# Substitutions in a minibinder against a bacterial peroxiredoxin

A tyrosine in a surface loop is the landmark of this site on a bacterial thioredoxin-dependent peroxiredoxin, an enzyme that reduces peroxides. The binder set against it is a helical protein of 68 residues. Nothing here has been assayed: all structures and all effects on binding are computed.

Target sequence: MRADESAKPAAKAPPKIGDMAEMFTLQSLDGEKVELKKLLKEGPVVVAVLRGYPGYQCPACTRQVGGYVKLADEFAKAGATVVFVYPGEAKELETRAQEFLKETELPGPLTLVLDPDQKFVTAAGLRWEALNETAYPSTFIVDSDGKVTFRKVSKSHGDRAEAADVLKALQK

Starting binder sequence: NEEERELMLARYKRRLARIVREYAPGLSKEQRERIVDEEMEYVRRNIDEISFERIAEELKEALRRMAQ

The predicted pose of the binder on its target:
């Protein structure tokens, strides 16, 4: 028995490949209810966790979303839905998400959902407990059985799965 | 070589710092430095496949949207 494991606080770990994804029902920016279980009946789902607004809008997240927008038709051809999760304090969350997407229209299979008070990212083991942080940058592919088939979880905002790499993983 | 690569990356970091100062003057110094450091992580991982000029333009675009 390793002593350092017994001394650490219990922390939920993010899903690994082969695990069941953390399910959610979250509101889209347009007010629609988005249920992961329902989306999975239509095909695989990409779940991309964004930073939200820890005092400013995240330029790395803007680049990330732009990459998916450029490839939206390819994600649709793969039968996939792409869900961006925008975490933050419930009080200002919708306003901050609207500011984040202000001039970007999310085409066809892309949607953005709100994670008030970081409840989903916390339940998924993705809460980044540090000054000016919200959630670890992370991307998952979830198959129709609810299992994770691709994951990237990072401790750096400059290290995110590229949309092209996620698309390649979908098209195996 | 490794020394030439690190000098090139240091030059890119200085160029990114100028971009962030120009395009995000409303942020604190600490916030701007964090953006530069995070962008340098993206540069280090992608510079062999994406030119610095394209990376810099993507950053400028993201910062322009943030300023509105």
């Amino acid at each position: 028995m390793r002593a350092d494991e017994s001394a650490k606080p219990a922390a939920k770990a993010p899903p690994k490949i082969g695990d069941m994804a953390e399910m959610f029902t979250l509101q889209s920016l347009d007010g629609e209810k988005v249920e992961l279980k329902k989306l999975l009946k239509e095909g695989p789902v990409v779940v991309a966790v964004l930073r939200g607004y820890p005092g400013y809008q995240c330029p790395a997240c803007t680049r990330q979303v732009g990459g998916y927008v450029k490839l939206a038709d390819e994600f649709a051809k793969a039968g996939a839905t792409v869900v961006f999760v925008y975490p933050g304090e419930a009080k200002e969350l919708e306003t901050r998400a609207q500011e984040f997407l202000k001039e970007t229209e999310l085409p066809g299979p892309l949607t953005l959902v709100l994670d008030p008070d970081q409840k989903f990212v916390t339940a998924a083991g993705l809460r980044w407990e540090a000054l000016n942080e919200t959630a670890y940058p992370s991307t998952f592919i979830v198959d129709s059985d609810g299992k994770v088939t691709f994951r990237k979880v990072s401790k750096s905002h400059g290290d995110r799965a590229e949309a092209a790499d996620v698309l390649k993983a979908l098209q195996k | 070589n490794e020394e030439e690569r690190e000098l090139m990356l240091a030059r890119y970091k200085r160029r990114l710092a100028r971009i962030v100062r120009e395009y995000a003057p409303g942020l604190s110094k600490e916030q701007r430095e964090r953006i530069v450091d995070e962008e340098m992580e993206y540069v280090r991982r992608n510079i062999d496949e994406i030119s610095f000029e394209r990376i810099a333009e993507e950053l400028k675009e993201a910062l322009r949207r943030m300023a509105q």

The tyrosine, target Y56, initially meets binder L27, Q31, I35 and M66. Nearby, a target helix presents P59, T62 and R63, while the target loop spanning S156 to D159 faces the binder's second helix. Each step modifies the running best, and its substitutions are carried forward only if they improve on it.

## The second helix and the loop before it

Variant E38→D is predicted to be affinity-enhancing. Binder E38 forms a salt bridge with target R51 but also lies near the like charge of target E133. The shorter aspartate withdraws from both while still touching target H157, so relief from repulsion may outweigh the lost bridge. D38 is carried forward.

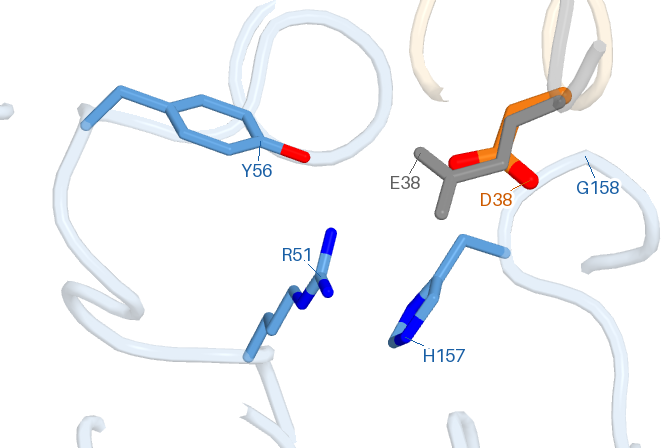
E38→D beside target R51, Y56, H157 and G158, with the old side chain gray, the new one orange and target residues blue. Throughout, dashed lines are the polar contacts of just the one model drawn; the discussion ignores those that don't recur across predictions.

With L27→F, the modelled hold on the target loosens sharply. L27, in the loop before the second helix, rests against target Y56. The phenylalanine variant cannot be placed reliably, so crowding by the larger ring is only a conjecture.

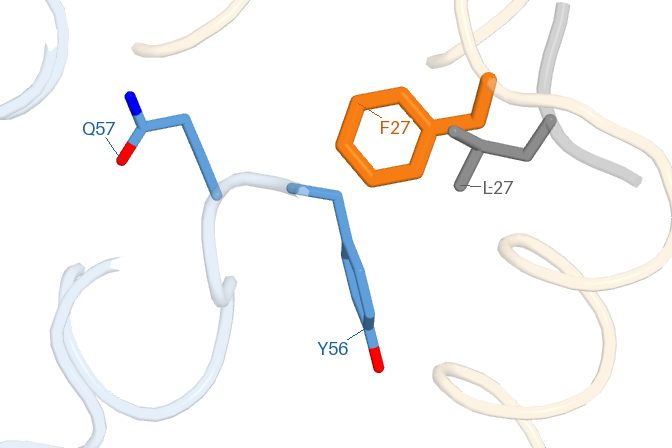
L27→F beside target Y56 and Q57.

If E41→N is engineered into the binder, the target is expected to find it a far looser partner. E41 lies against target G158. Asparagine is shorter and uncharged, but there is no dependable pose to show which difference matters.

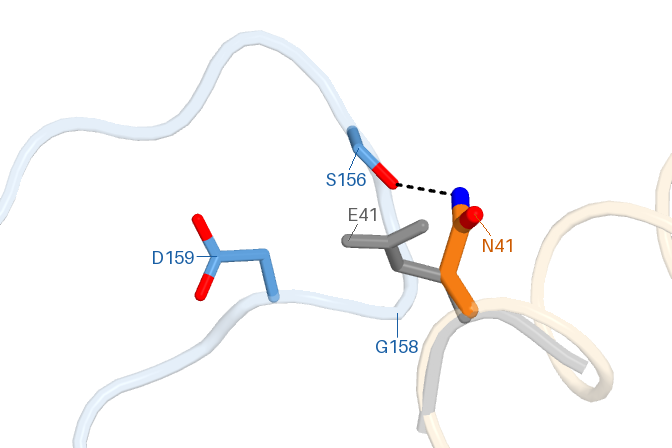
E41→N beside target S156, G158 and D159.

## The third helix and the tail

The computed effect of L27→F with A62→G on binding is strongly detrimental. A62 sets its methyl group against target P59 and T62, and glycine removes that group. The complex becomes uncertain, as it does with F27 alone, so the glycine's share is unknown.

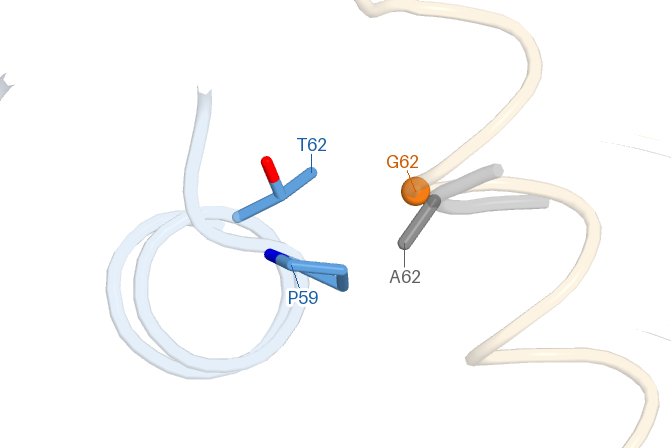
A62→G beside target P59 and T62.

Variant R65→Y is predicted to lower affinity. Like arginine, tyrosine hydrogen-bonds to target T104 and the backbone of target L101, and it adds packing against target L101 and K102. These contacts do not explain the decline, although the lost positive charge may contribute.

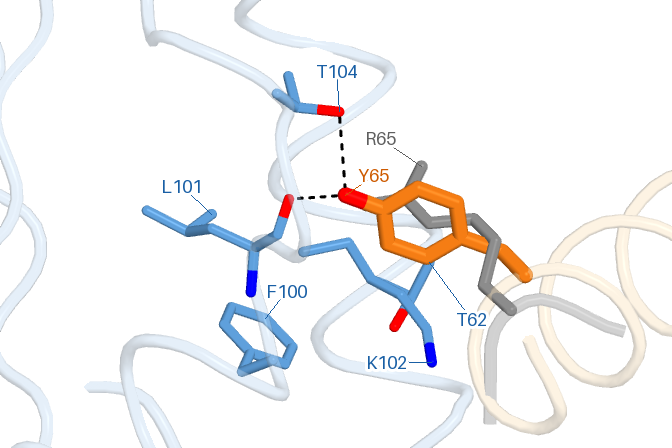
R65→Y beside target T62, L101, K102 and T104.

With Q68→E, the predicted hold is essentially unchanged. The binder's terminal glutamine leans on target K102 and makes a backbone hydrogen bond with it, whereas glutamate only grazes that lysine. This contact seems to count for little, and Q68 stays.

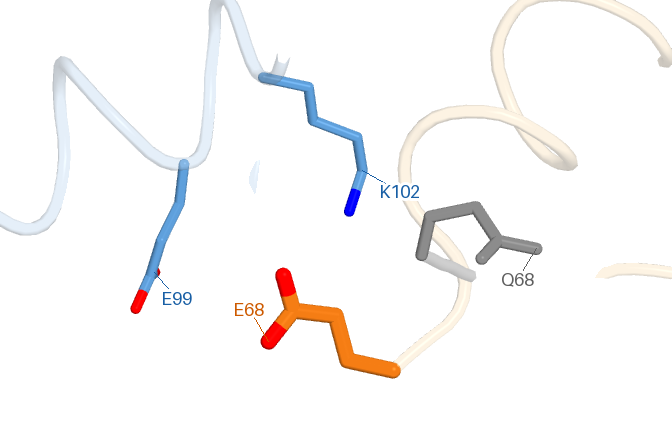
Q68→E near target E99 and K102, with the old binder laid onto the new pose.

Introducing M66→A should, by prediction, give the target a tighter partner. Methionine reaches from the third helix across target Y56, Q57 and P59, while alanine just brushes Q57. Binder L59 now meets target P59, suggesting that less bulk lets the helix settle better. A66 joins D38 in the running best.

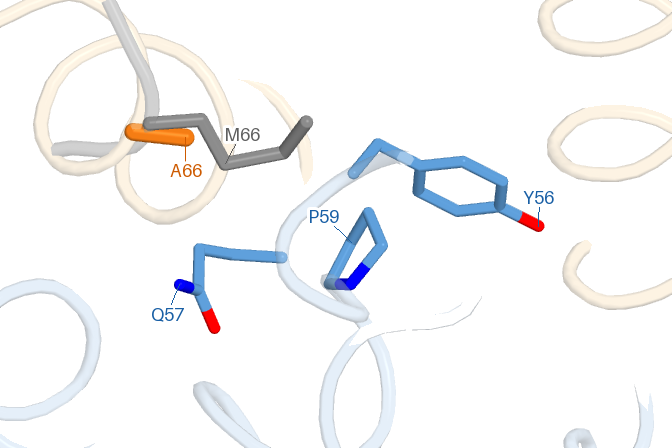
M66→A beside target Y56, Q57 and P59.

## Around the target tyrosine

The modelled effect of L27→F with I47→L on binding is severely detrimental. I47, in a binder loop, has no persistent contact with the target. No trustworthy pose emerges, and replacing the leucine against target Y56 could be enough to account for that.

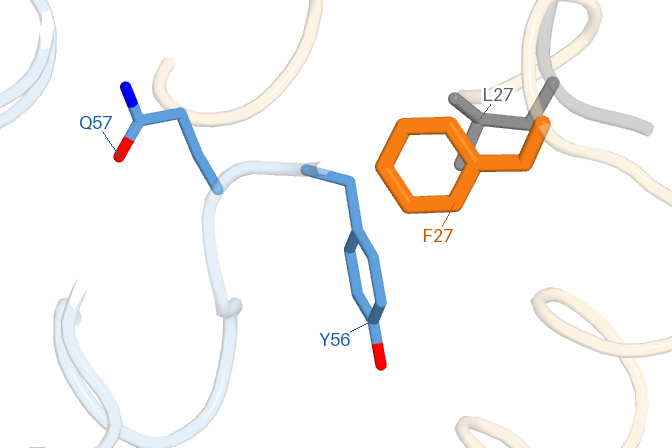
L27→F beside target Y56 and Q57.

The pair L27→F and A62→G, now tried alongside A66, is predicted to lower affinity greatly. F27 lies against target G55 and Y56, but G62 scarcely reaches target Q57 and P59. A salt bridge between binder D38 and target R51, present in the model of the current running best, also disappears.

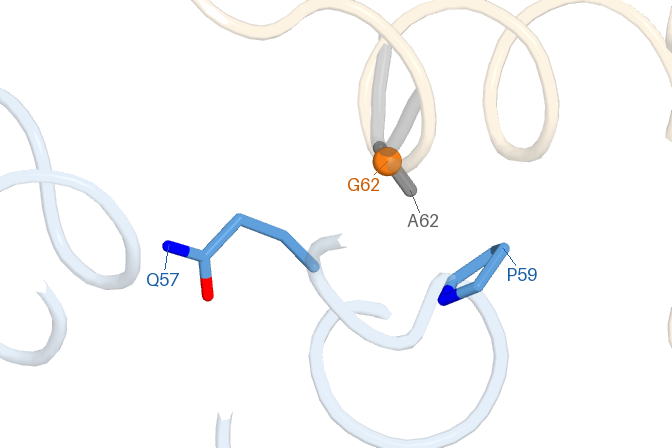
A62→G near target Q57 and P59, with the old binder laid onto the new pose.

With Q31→F and A62→G, the computed hold loosens markedly. Q31, in the second helix, touches target Y56 and hydrogen-bonds to the backbone of target G55. Phenylalanine trades that bond for packing across target G55, Y56 and N132, while G62 bonds backbone to backbone with target Q57. The binder shifts, parting its L27 from target Y56 and its I35 from target P59, and these nonpolar losses may outweigh new polar contacts elsewhere.

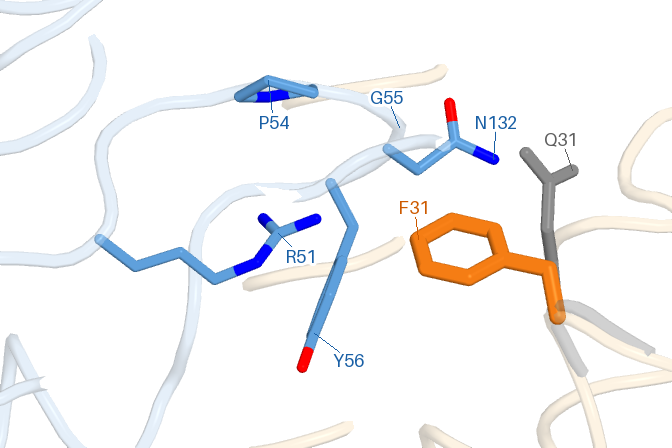
Q31→F near target G55, Y56 and N132, with the old binder laid onto the new pose.

If Q31→F and I47→L are built in together, the target is expected to find a looser partner. F31 again covers target G55, Y56 and N132 at the cost of the hydrogen bond, and L47 makes no lasting target contact. Either the missing bond or a change within the binder's loop could be responsible.

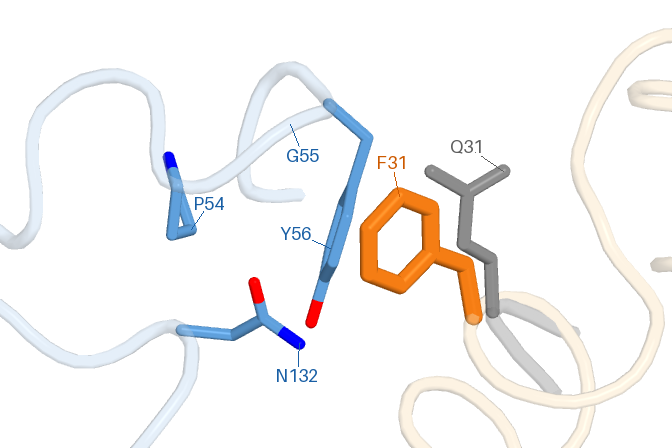
Q31→F beside target P54, G55, Y56 and N132.

The predicted effect of L27→F with Q31→F on binding is detrimental. Both rings reach target Y56, but the binder moves, its I35 leaving target P59 and its I55 losing a backbone hydrogen bond to target R63. Accommodating both rings may pull it away from the target helix.

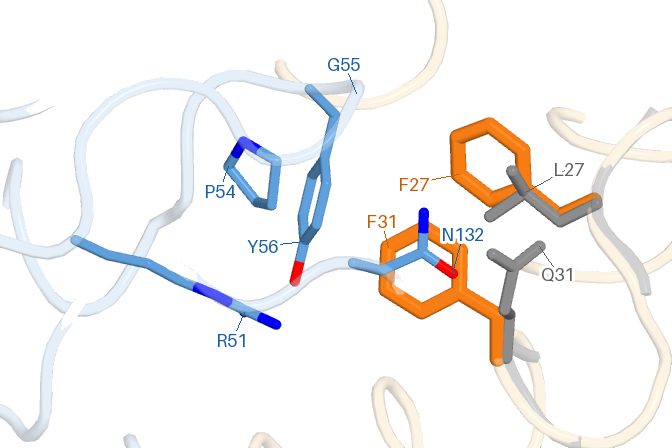
Q31→F and L27→F near target G55, Y56 and N132, with the old binder laid onto the new pose.

The variant carrying L27→E and Q68→G is computed to be strongly affinity-lowering. Glutamate puts a charge where leucine meets the ring of target Y56, and glycine makes the tail beside target K102 more flexible. The former seems the likelier cause, but the pose is unresolved and neither is tested alone.

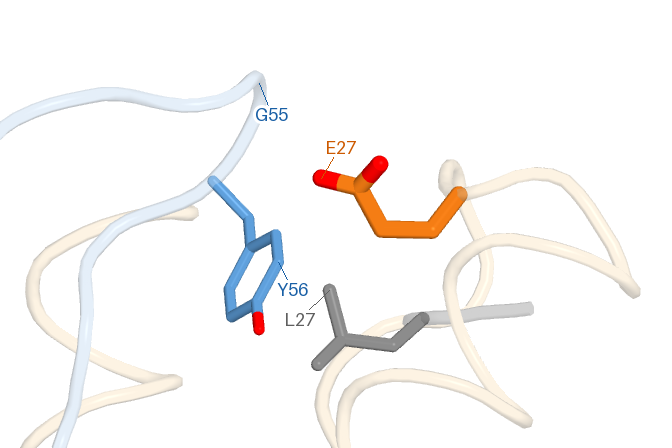
L27→E beside target G55 and Y56.

## The first helix and the nonpolar contacts

With M8→L, the modelled hold loosens. Neither side chain engages the target steadily from this position in the first helix, yet binder Q31 loses its hydrogen bond to target G55. The effect may travel through the binder's own packing.

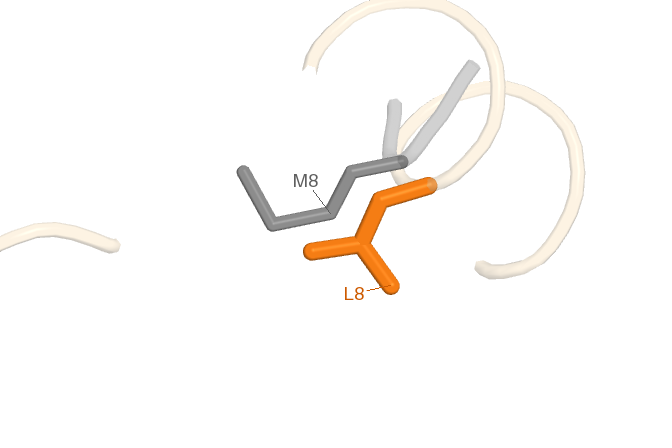
M8→L, with no target residue close enough to be drawn.

If A62→G is introduced alone, the target is predicted to find much the same partner. Contact with target P59 and T62 thins, and binder D38 loses its bridge to target R51, apparently at little cost. A62 stays, but glycine alone cannot explain the large losses of the pairs containing it.

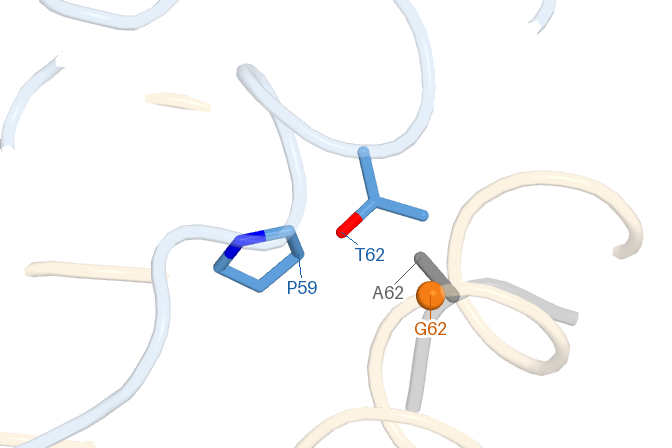
A62→G beside target P59 and T62.

The computed effect on binding of L27→F alone, now in the presence of A66, is strongly detrimental. The ring still meets target Y56, but binder L59 leaves target P59 and binder D38 leaves target R51. Since the previous step loses that bridge harmlessly, disturbed nonpolar packing is the more plausible reason.

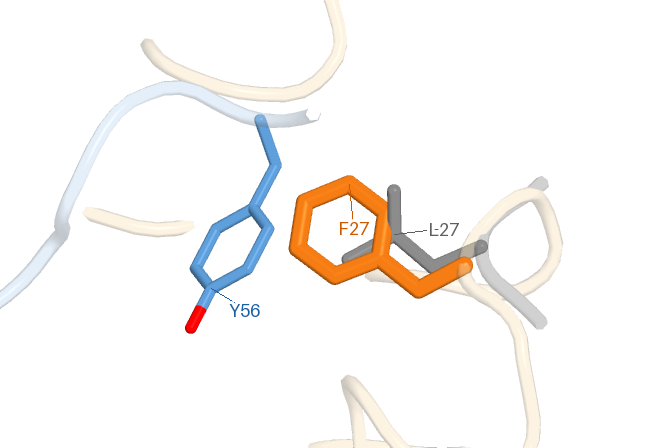
L27→F beside target Y56.

## Along the second helix

Variant E41→R is predicted to lower affinity sharply. A long, positive side chain replaces the glutamate against target G158, and the binder finds no well-defined placement. Together with the asparagine result, this suggests a preference for glutamate, perhaps for its charge, though the contacts do not show why.

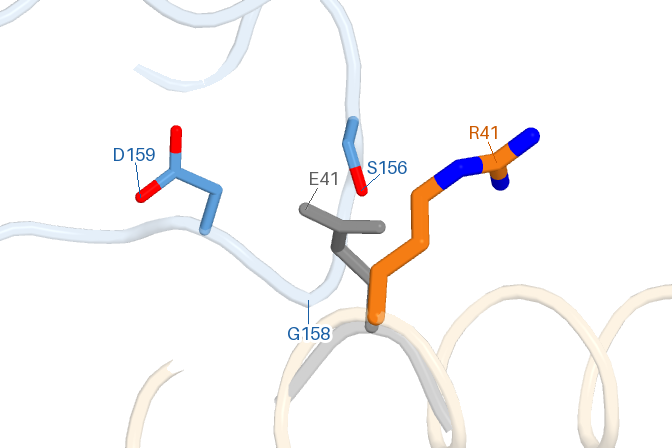
E41→R beside target S156, G158 and D159.

With E39→H and Y42→A, the predicted hold becomes far looser. E39 forms a salt bridge with target R63, and Y42 rests on that arginine and on target G158. Neither replacement keeps a stable contact, and the binder adopts a different pose. The original pair probably anchors the helix, though their contributions cannot be separated.

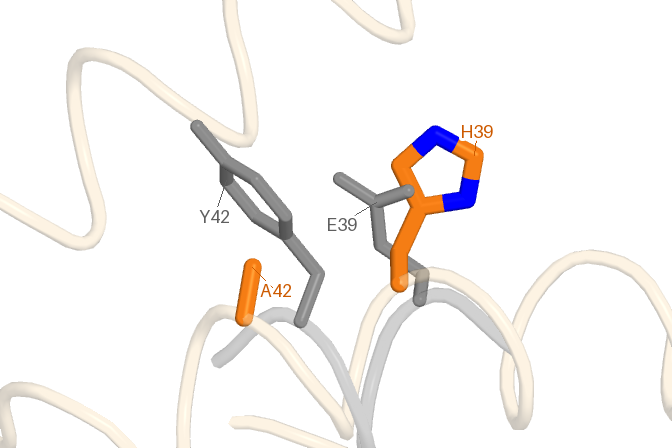
Y42→A and E39→H, with the old binder laid onto the new pose and no target residue close enough to be drawn.

If K29→E and Q31→F are engineered in, the target is expected to find a tighter partner, and both are carried forward. F31 exchanges the glutamine's hydrogen bond for packing against target G55, Y56 and N132. Position 29 has no regular target contact before or after, so its charge reversal may act within the binder or at long range. Because F31 fares worse in its other pairings and neither substitution is tried alone, the credit belongs to the pair.

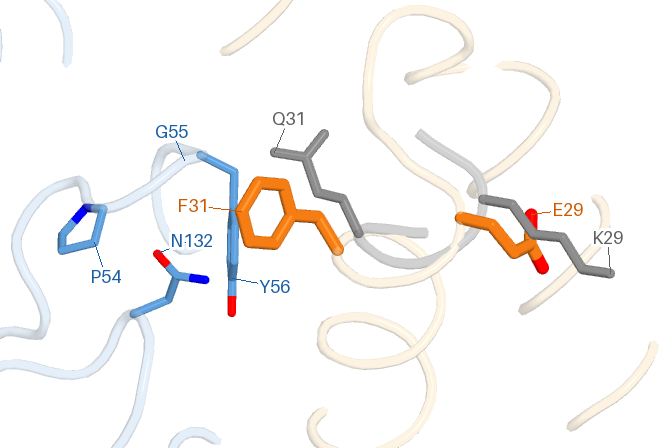
Q31→F and K29→E, shown with target P54, G55, Y56 and N132.

## The interface as a whole

The best design overall carries K29→E, Q31→F, E38→D and M66→A. It is predicted to bind far better than the starting binder, and its interface is modelled with confidence.

Final binder sequence: NEEERELMLARYKRRLARIVREYAPGLSEEFRERIVDDEMEYVRRNIDEISFERIAEELKEALRRAAQ

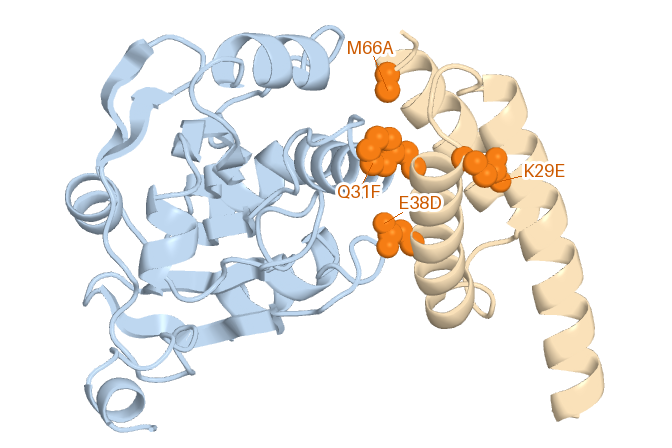
The whole final complex, with the target pale blue, the binder pale orange and side chains that differ from the start as orange spheres.

The predictions favor a closely fitted nonpolar surface over target Y56 and P59. On the binder, this means leucine at 27, supported by the unvaried I35, L59 and L63, and a small side chain at 66. Position 62 accepts alanine or, as a lone change, glycine. Phenylalanine at 31 is favored only in combination with glutamate at 29.

Around that patch, the favored binder surrounds target R63 with E39, Y42 and E58, pairs its R45 with target D159, and keeps glutamate at 41. The models prefer the shorter aspartate to glutamate at 38, and arginine to tyrosine at 65. They argue against phenylalanine, and probably a charge, at 27, against asparagine or arginine at 41, against leucine at 8, and against replacing E39 and Y42 together. Added contact is a poor guide here, especially when it draws the binder away from target P59 or R63.